The target is a retrotransposon gag domain-containing protein from Pterygota.

Target sequence: MMLTEPGAVPEGSRVRMKPPHFDGKSSWTNYIRQFEAAAKANGWAPEEKATALTLTLRGDATDILQTLSPNEQEDYEALVKHLELRYGQTHLEHVYHSQLKNRCQKSNETLQEFEADIARLVRLAYPATPTTVMERLAQDRL

Starting minibinder sequence: MSKKERNKLLIQDINILINEPEPLYKIAEKLEKEIRKLEISGEDKKKEKRLKKAHKKVEKKQNKKIARIFEDLAILRQ

The predicted pose of the binder on its target:
């Protein structure tokens, strides 16, 4: 039985805010904000947050546990750091920068397809750049 | 100049802009991390202000590069 022992859980530490699950497909930034809010509402200590975060991982996200030492799996700050490195916005930006660096027009690709993909990758690689910078300057050429 | 020759030069310019020797986004990332540390600690407001000014200059350069890339892309669409 996966239930906690009746006497092992303080009455006030039960779930007031059930944290969501994380499957690696949704926004890590949004997920960790919701998880932290639930952890604060539940009054969880760091070791309780580490256990809860581990138990909420699903799908692809569970692979992170294979890359962590046993000590890191029990350390909330280490666990969050590794998940942030893999799923954080900074990691995605670095992936898109790498894709841009390697991007060449394919033999079966039209110029229109190539142009559209470069535009898409630049927007993803530089998410802090205002879209007005990208759109206004293109229109100024007209 | 032919449309084919023009497009080849535009693609070359885009490639140069993307493949900069000292990537501005990495410089901006490093500055953001240092600024965040100083904001949390509160220990050195003078350095914090100086780094924020440097970060703004890097962002301005990065925006000019991105704008040039989109100018080239807009010409390629025509």
């Amino acid at each position: 039985m996966m239930l906690t022992e009746p006497g092992a859980v303080p009455e006030g530490s039960r779930v007031r805010m059930k944290p969501p699950h994380f499957d690696g497909k949704s926004s890590w930034t949004n997920y960790i904000r919701q998880f932290e809010a639930a952890a604060k509402a539940n009054g969880w200590a760091p070791e309780e947050k580490a256990t809860a975060l581990t138990l909420t991982l699903r799908g692809d996200a569970t692979d992170i546990l294979q890359t962590l030492s046993p000590n890191e799996q029990e350390d909330y700050e280490a666990l969050v750091k590794h998940l942030e490195l893999r799923y954080g916005q900074t990691h995605l930006e670095h992936v898109y920068h790498s894709q841009l660096k390697n991007r060449c027009q394919k033999s079966n690709e039209t110029l229109q397809e190539f142009e559209a993909d470069i535009a898409r990758l630049v927007r993803l690689a530089y998410p802090a750049t205002p879209t007005t910078v990208m759109e206004r300057l293109a229109q100024d050429r007209l | 100049m032919s449309k084919k020759e023009r497009n080849k030069l535009l693609i070359q310019d885009i490639n140069i802009l993307i493949n900069e020797p000292e990537p501005l986004y990495k410089i901006a990332e490093k500055l953001e991390k240092e600024i965040r540390k100083l904001e949390i600690s509160g220990e050195d407001k003078k350095k914090e202000k100086r780094l924020k000014k440097a970060h703004k200059k890097v962002e301005k350069k990065q925006n000019k590069k991105i704008a040039r890339i989109f100018e080239d892309l807009a010409i390629l669409r025509q």

All structures and outcomes below are computational predictions, and none has been measured in a laboratory.

The F70A/E71D mutant ranks higher than the starting design. In the binder's second helix, Phe70 originally lies against target Ala119, Val122, Arg123 and Met134, whereas the small Ala70 meets Leu137. The shorter Asp71 keeps its negative charge but pairs with target Arg136 instead of Arg141. The binder shifts, bringing its Tyr25, Asn63 and Ile66 against target Tyr126, Pro130 and Val122, respectively, while Ile66 leaves Met134. Removing the ring may permit this new seating, although the two mutations cannot be credited separately. This mutant becomes the baseline.

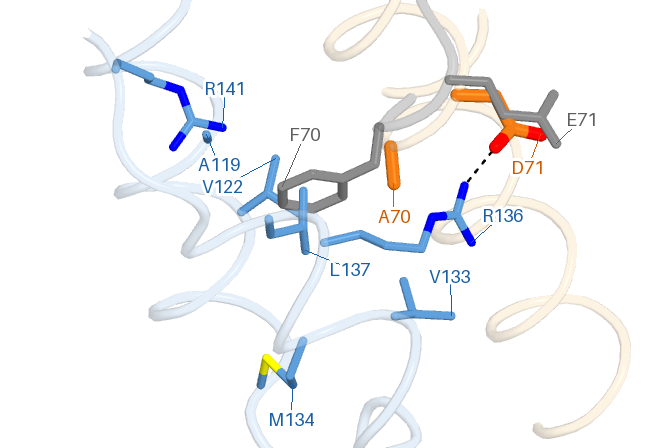
F70A/E71D near target Val122, Arg136, Leu137 and Arg141, with old side chains gray, new ones orange and target residues blue. These views use one predicted model apiece and draw its polar contacts as dashes; the description keeps to bonds found in a majority of the models.

I18W/A67H ranks far lower than the baseline and yields no reliable binding arrangement. In the baseline, Ile18 of the binder's first helix rests on target Leu100, and the backbone of Ala67 hydrogen-bonds to target Arg136. Both replacements add rings, which could crowd these close approaches.

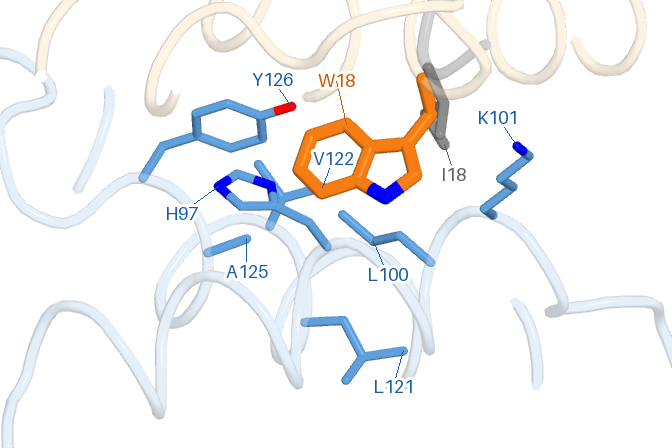
I18W, laid onto the baseline pose, near target Leu100, Lys101 and Tyr126.

Q62R/D71E also ranks much lower, with its placement on the target uncertain. Binder Gln62, which lies against target Tyr126, becomes longer and positively charged. Glu71 retains the charge of Asp71, but its extra methylene may suit the salt bridge to target Arg136 less well. Either mutation could be responsible.

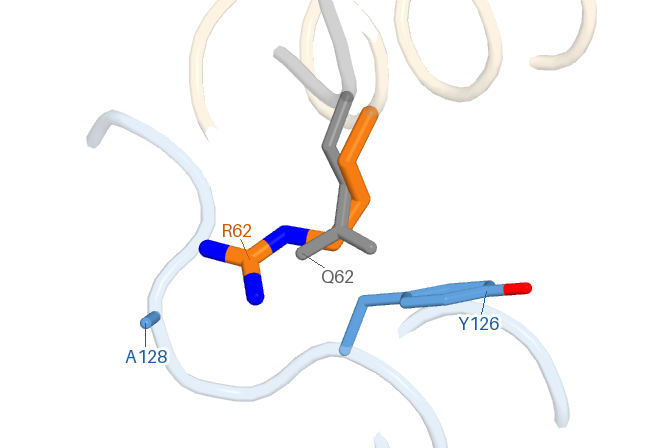
Q62R near target Tyr126 and Ala128.

E29R/A67V ranks lower than the baseline. Binder Glu29 touches target Thr90 and hydrogen-bonds to His94; the oppositely charged Arg29 instead forms a salt bridge with Glu93. Binder Val67 contacts target Val133 in place of the backbone hydrogen bond to Arg136, and the binder moves. The new contacts are chemically reasonable but apparently do not make up for those lost.

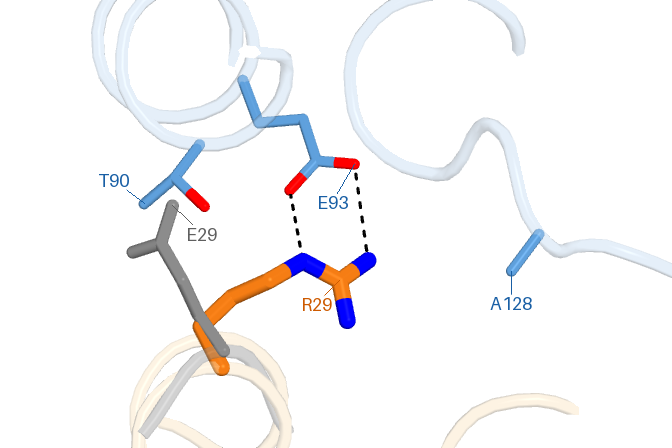
E29R near target Thr90 and Glu93, with the baseline binder laid onto the new pose.

With I18Q/I69W, the design ranks far lower and has no dependable docked position. Gln18 puts a polar amide where the binder had a hydrophobic contact with target Leu100. Binder Ile69 only grazes target Val122, but that does not guarantee room for a tryptophan.

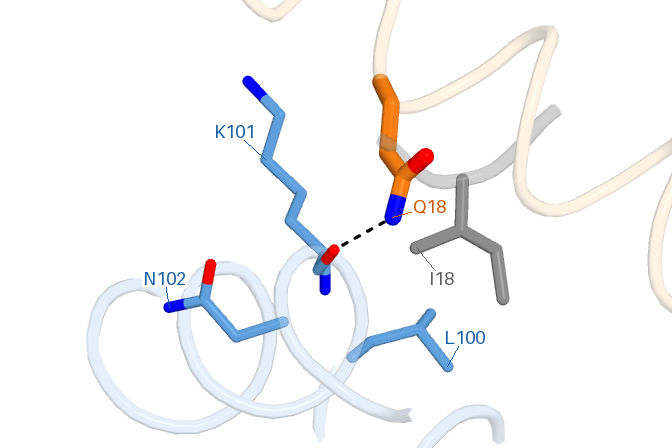
I18Q near target Leu100, Lys101 and Asn102.

L76F/R77F ranks well below the baseline, and its complex cannot be modelled with confidence. Near the binder's C-terminus, Leu76 contacts target Leu111, while Arg77 makes a salt bridge with Glu115 and a hydrogen bond to Gln139. Phenylalanine at 77 can form neither, which may outweigh any relief from removing a positive charge near target Arg141.

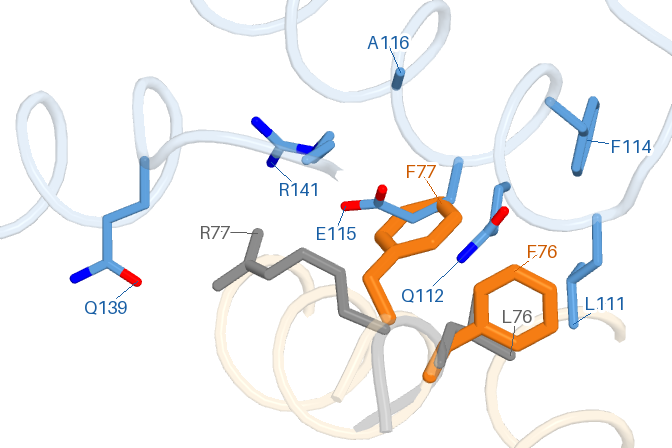
L76F/R77F, laid onto the baseline pose, near target Leu111, Glu115, Gln139 and Arg141.

The E29L/A67T mutant ranks far lower. Binder Leu29 still touches target Thr90 but cannot hydrogen-bond to His94. Binder Thr67 only brushes target Val133 and Arg136, and the backbone hydrogen bond disappears. As in E29R/A67V, two polar links are lost and a branched residue occupies position 67, but here no salt bridge forms, which may account for the steeper drop.

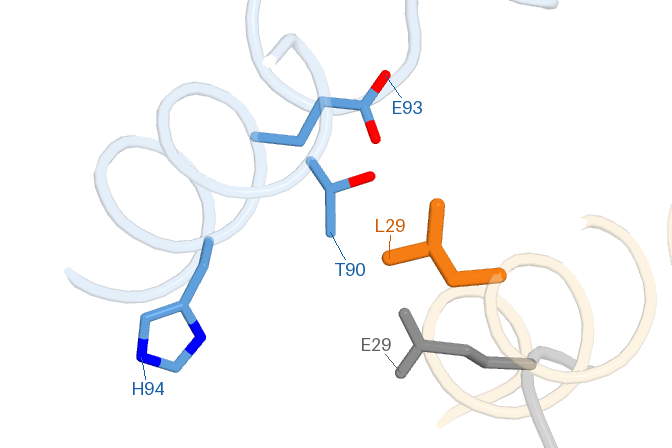
E29L near target Thr90, Glu93 and His94.

I66V/A70F likewise ranks much lower. The restored binder Phe70 returns to target Ala119, Val122, Arg123 and Met134, while Val66 keeps Tyr126 and Thr129 and trades Val122 for Met134. The binder shifts, and its Asn63 leaves target Pro130 to hydrogen-bond with Thr129. Binder Tyr25 loses target Tyr126, and Ala67 loses its bond to Arg136. These contacts resemble the starting design's, suggesting that the ring at 70 imposes the earlier, less favored seating.

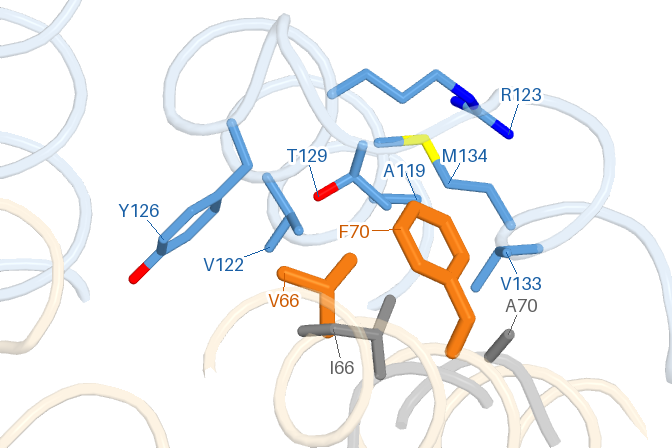
I66V/A70F near target Ala119, Val122, Tyr126, Thr129 and Met134.

I18F/D71T ranks far below the baseline, with no clear binding mode. Binder Phe18 remains hydrophobic but is broader than the isoleucine facing target Leu100, and neutral Thr71 cannot form the salt bridge with Arg136. A poor fit, the missing charge or both could explain the drop.

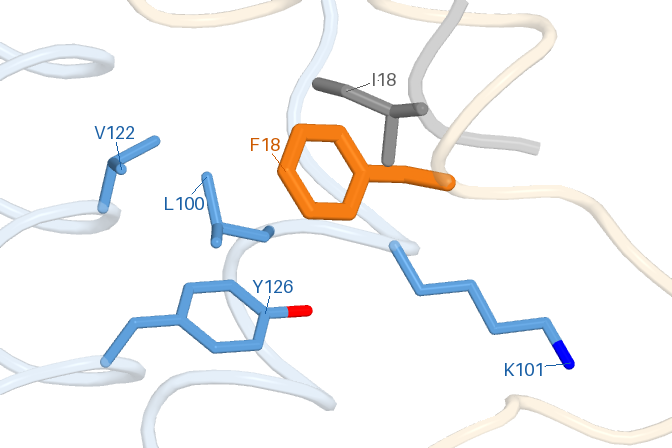
I18F near target Leu100, Lys101, Val122 and Tyr126.

For I11T/Q62N, the ranking is again much lower and the binder's position is unresolved. Thr11 places a smaller, polar side chain where binder Ile11 lies against target Phe114. Asn62 keeps the binder's amide but shortens its reach toward target Tyr126. Both mutations plausibly reduce packing against aromatic rings.

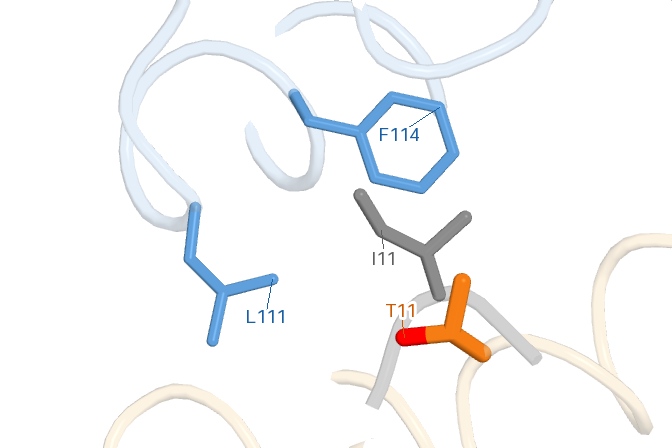
I11T near target Leu111 and Phe114.

Y25N/L76Y ranks far lower and gives no trustworthy complex. Binder Tyr25 spans target His94, His97 and Tyr126, a surface that asparagine is probably too small to cover. Binder Tyr76 also presents a bulky, hydroxyl-bearing ring to the aliphatic target Leu111.

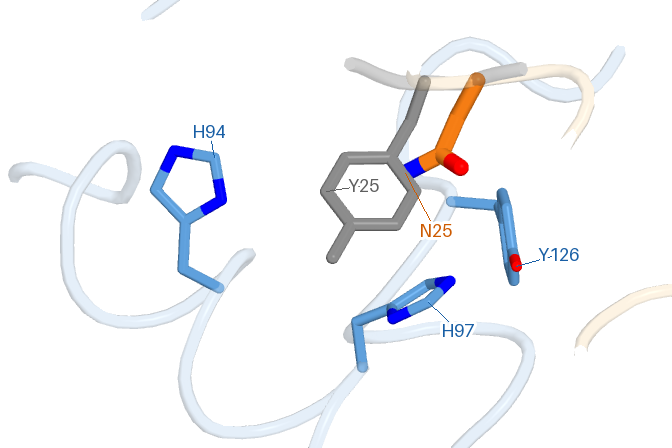
Y25N near target His94, His97 and Tyr126.

The I66L/L73Y mutant ranks much lower, without a convincing placement. Binder Ile66 fits against target Val122, Tyr126 and Thr129, and leucine changes the branching at that contact. Binder Leu73 sits on the target helix at Glu115, Ile118 and Ala119, where a tyrosine may be too large.

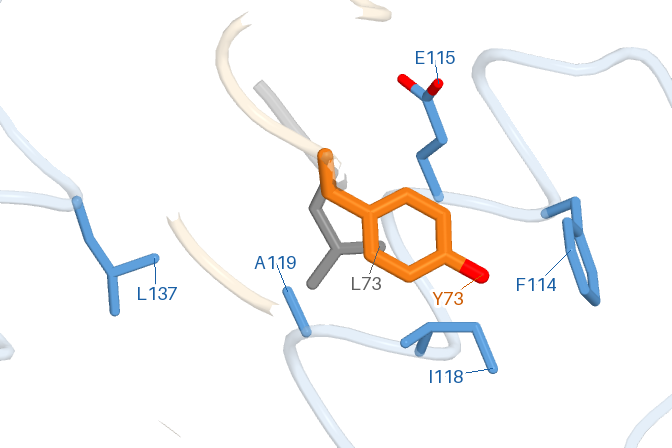
L73Y near target Glu115, Ile118 and Ala119.

D71N/R77W ranks far lower, and the predicted docking is unreliable. The mutations neutralize the binder's partners for target Arg136 and Glu115, removing two salt bridges at once. Asn71 is nearly the same shape as aspartate, so a loss of charge or the bulk of Trp77 is the likelier cause.

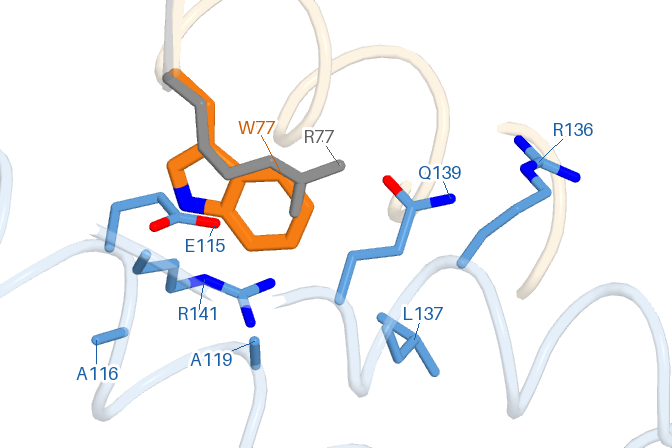
R77W, laid onto the baseline pose, near target Glu115, Gln139 and Arg141.

N19I/L76M ranks well below the baseline. Binder Asn19 makes only a marginal contact with target Lys101, and Ile19 makes no persistent one. The more flexible Met76 still meets target Leu111. These small differences do not explain so large a drop.

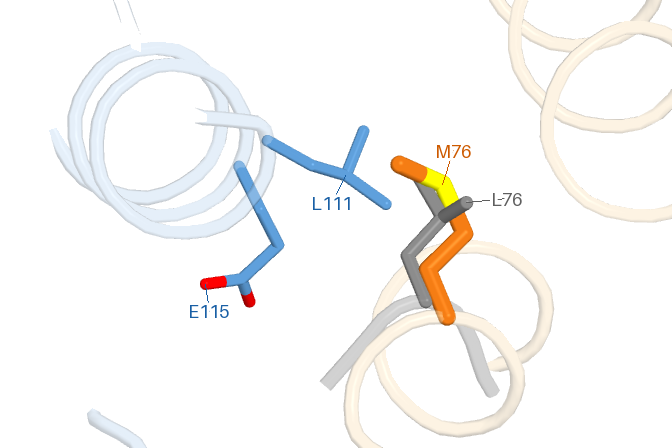
L76M near target Leu111 and Glu115.

P21A/I66V ranks higher than the baseline. Binder Pro21 has no lasting target contact, whereas Ala21 lies against Tyr126; alanine also restores a backbone NH, which may regularize the first helix. Binder Val66 keeps target Tyr126 and Thr129 but gives up Val122. Along the first helix, Tyr25 gains packing and a hydrogen bond with target Glu93, and Glu29 adds packing against His94, although in the second helix Ala67 loses its bond to Arg136. Neither mutation is isolated, but valine is evidently tolerated at 66 here, which points further to Phe70 as the problem in I66V/A70F. This mutant becomes the baseline.

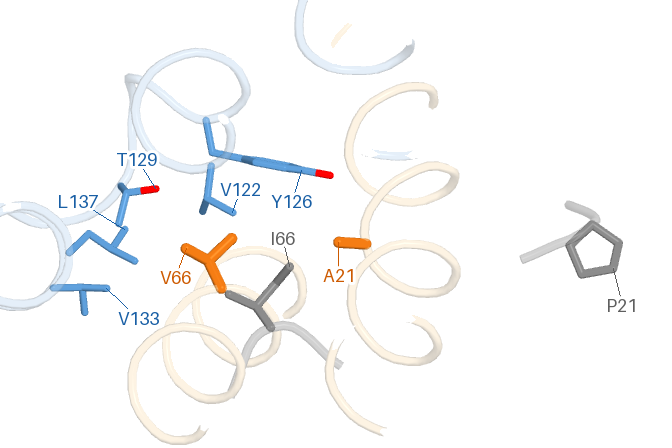
P21A/I66V near target Val122, Tyr126 and Thr129.

A21F/V66N ranks far lower than this baseline, and no binding geometry emerges with confidence. Both binder positions touch target Tyr126. Phe21 may crowd that ring, while Asn66 replaces a nonpolar contact with an amide that may lack a hydrogen-bonding partner.

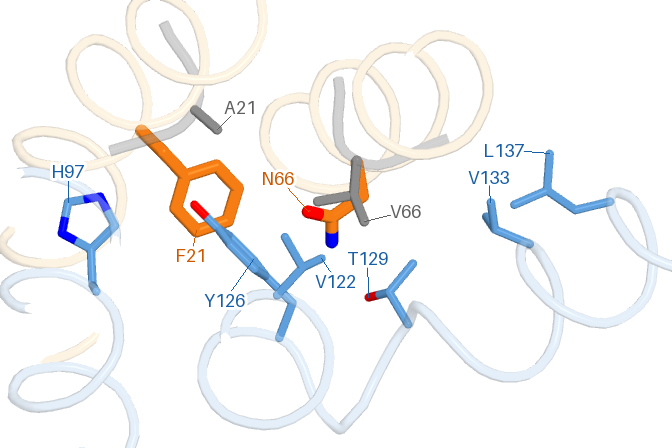
A21F/V66N near target His97, Val122, Tyr126 and Thr129.

The best design carries P21A/I66V/F70A/E71D. It ranks far higher than the starting design, and its interface is predicted with confidence.

Final sequence: MSKKERNKLLIQDINILINEAEPLYKIAEKLEKEIRKLEISGEDKKKEKRLKKAHKKVEKKQNKKVARIADDLAILRQ

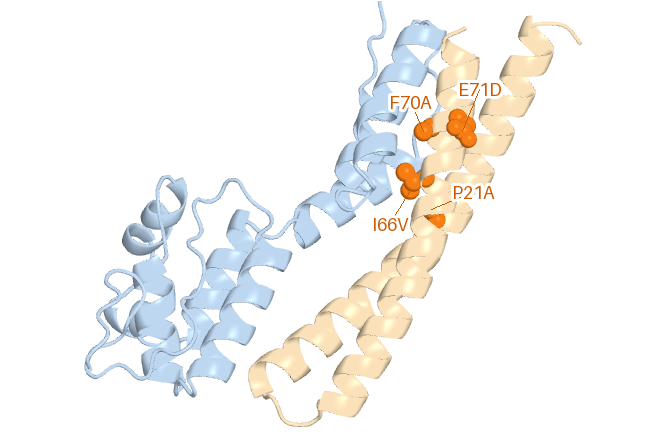
The final complex, with the target pale blue, the binder pale orange and side chains that differ from the start shown as orange spheres.

For this target, the predictions favor moderately sized aliphatic binder residues along its hydrophobic surface: Ile11 on target Phe114, Ile18 on Leu100, Leu73 on Ile118 and Ala119, and Leu76 on Leu111. Target Tyr126 is a hub, surrounded by binder Ala21, Tyr25, Gln62 and Val66. Binder position 25 appears to need a large ring that also reaches target Glu93, His94 and His97, whereas positions 21, 67 and 70 fare best as alanine.

The favored polar contacts join binder Glu29 to target His94, Asp71 to Arg136 and Arg77 to Glu115. The final model also pairs binder Glu22 with target Lys101 and binder Arg36 with target Glu84, though neither is tested by mutation.

The predictions argue against new aromatic bulk at binder positions 18, 21, 69, 70, 73 and 76, against polar residues at 11, 18 and 66, and against removing the charges at 29, 71 and 77. Because every mutant changes two residues, these preferences are inferred from pairs and remain provisional for any single position.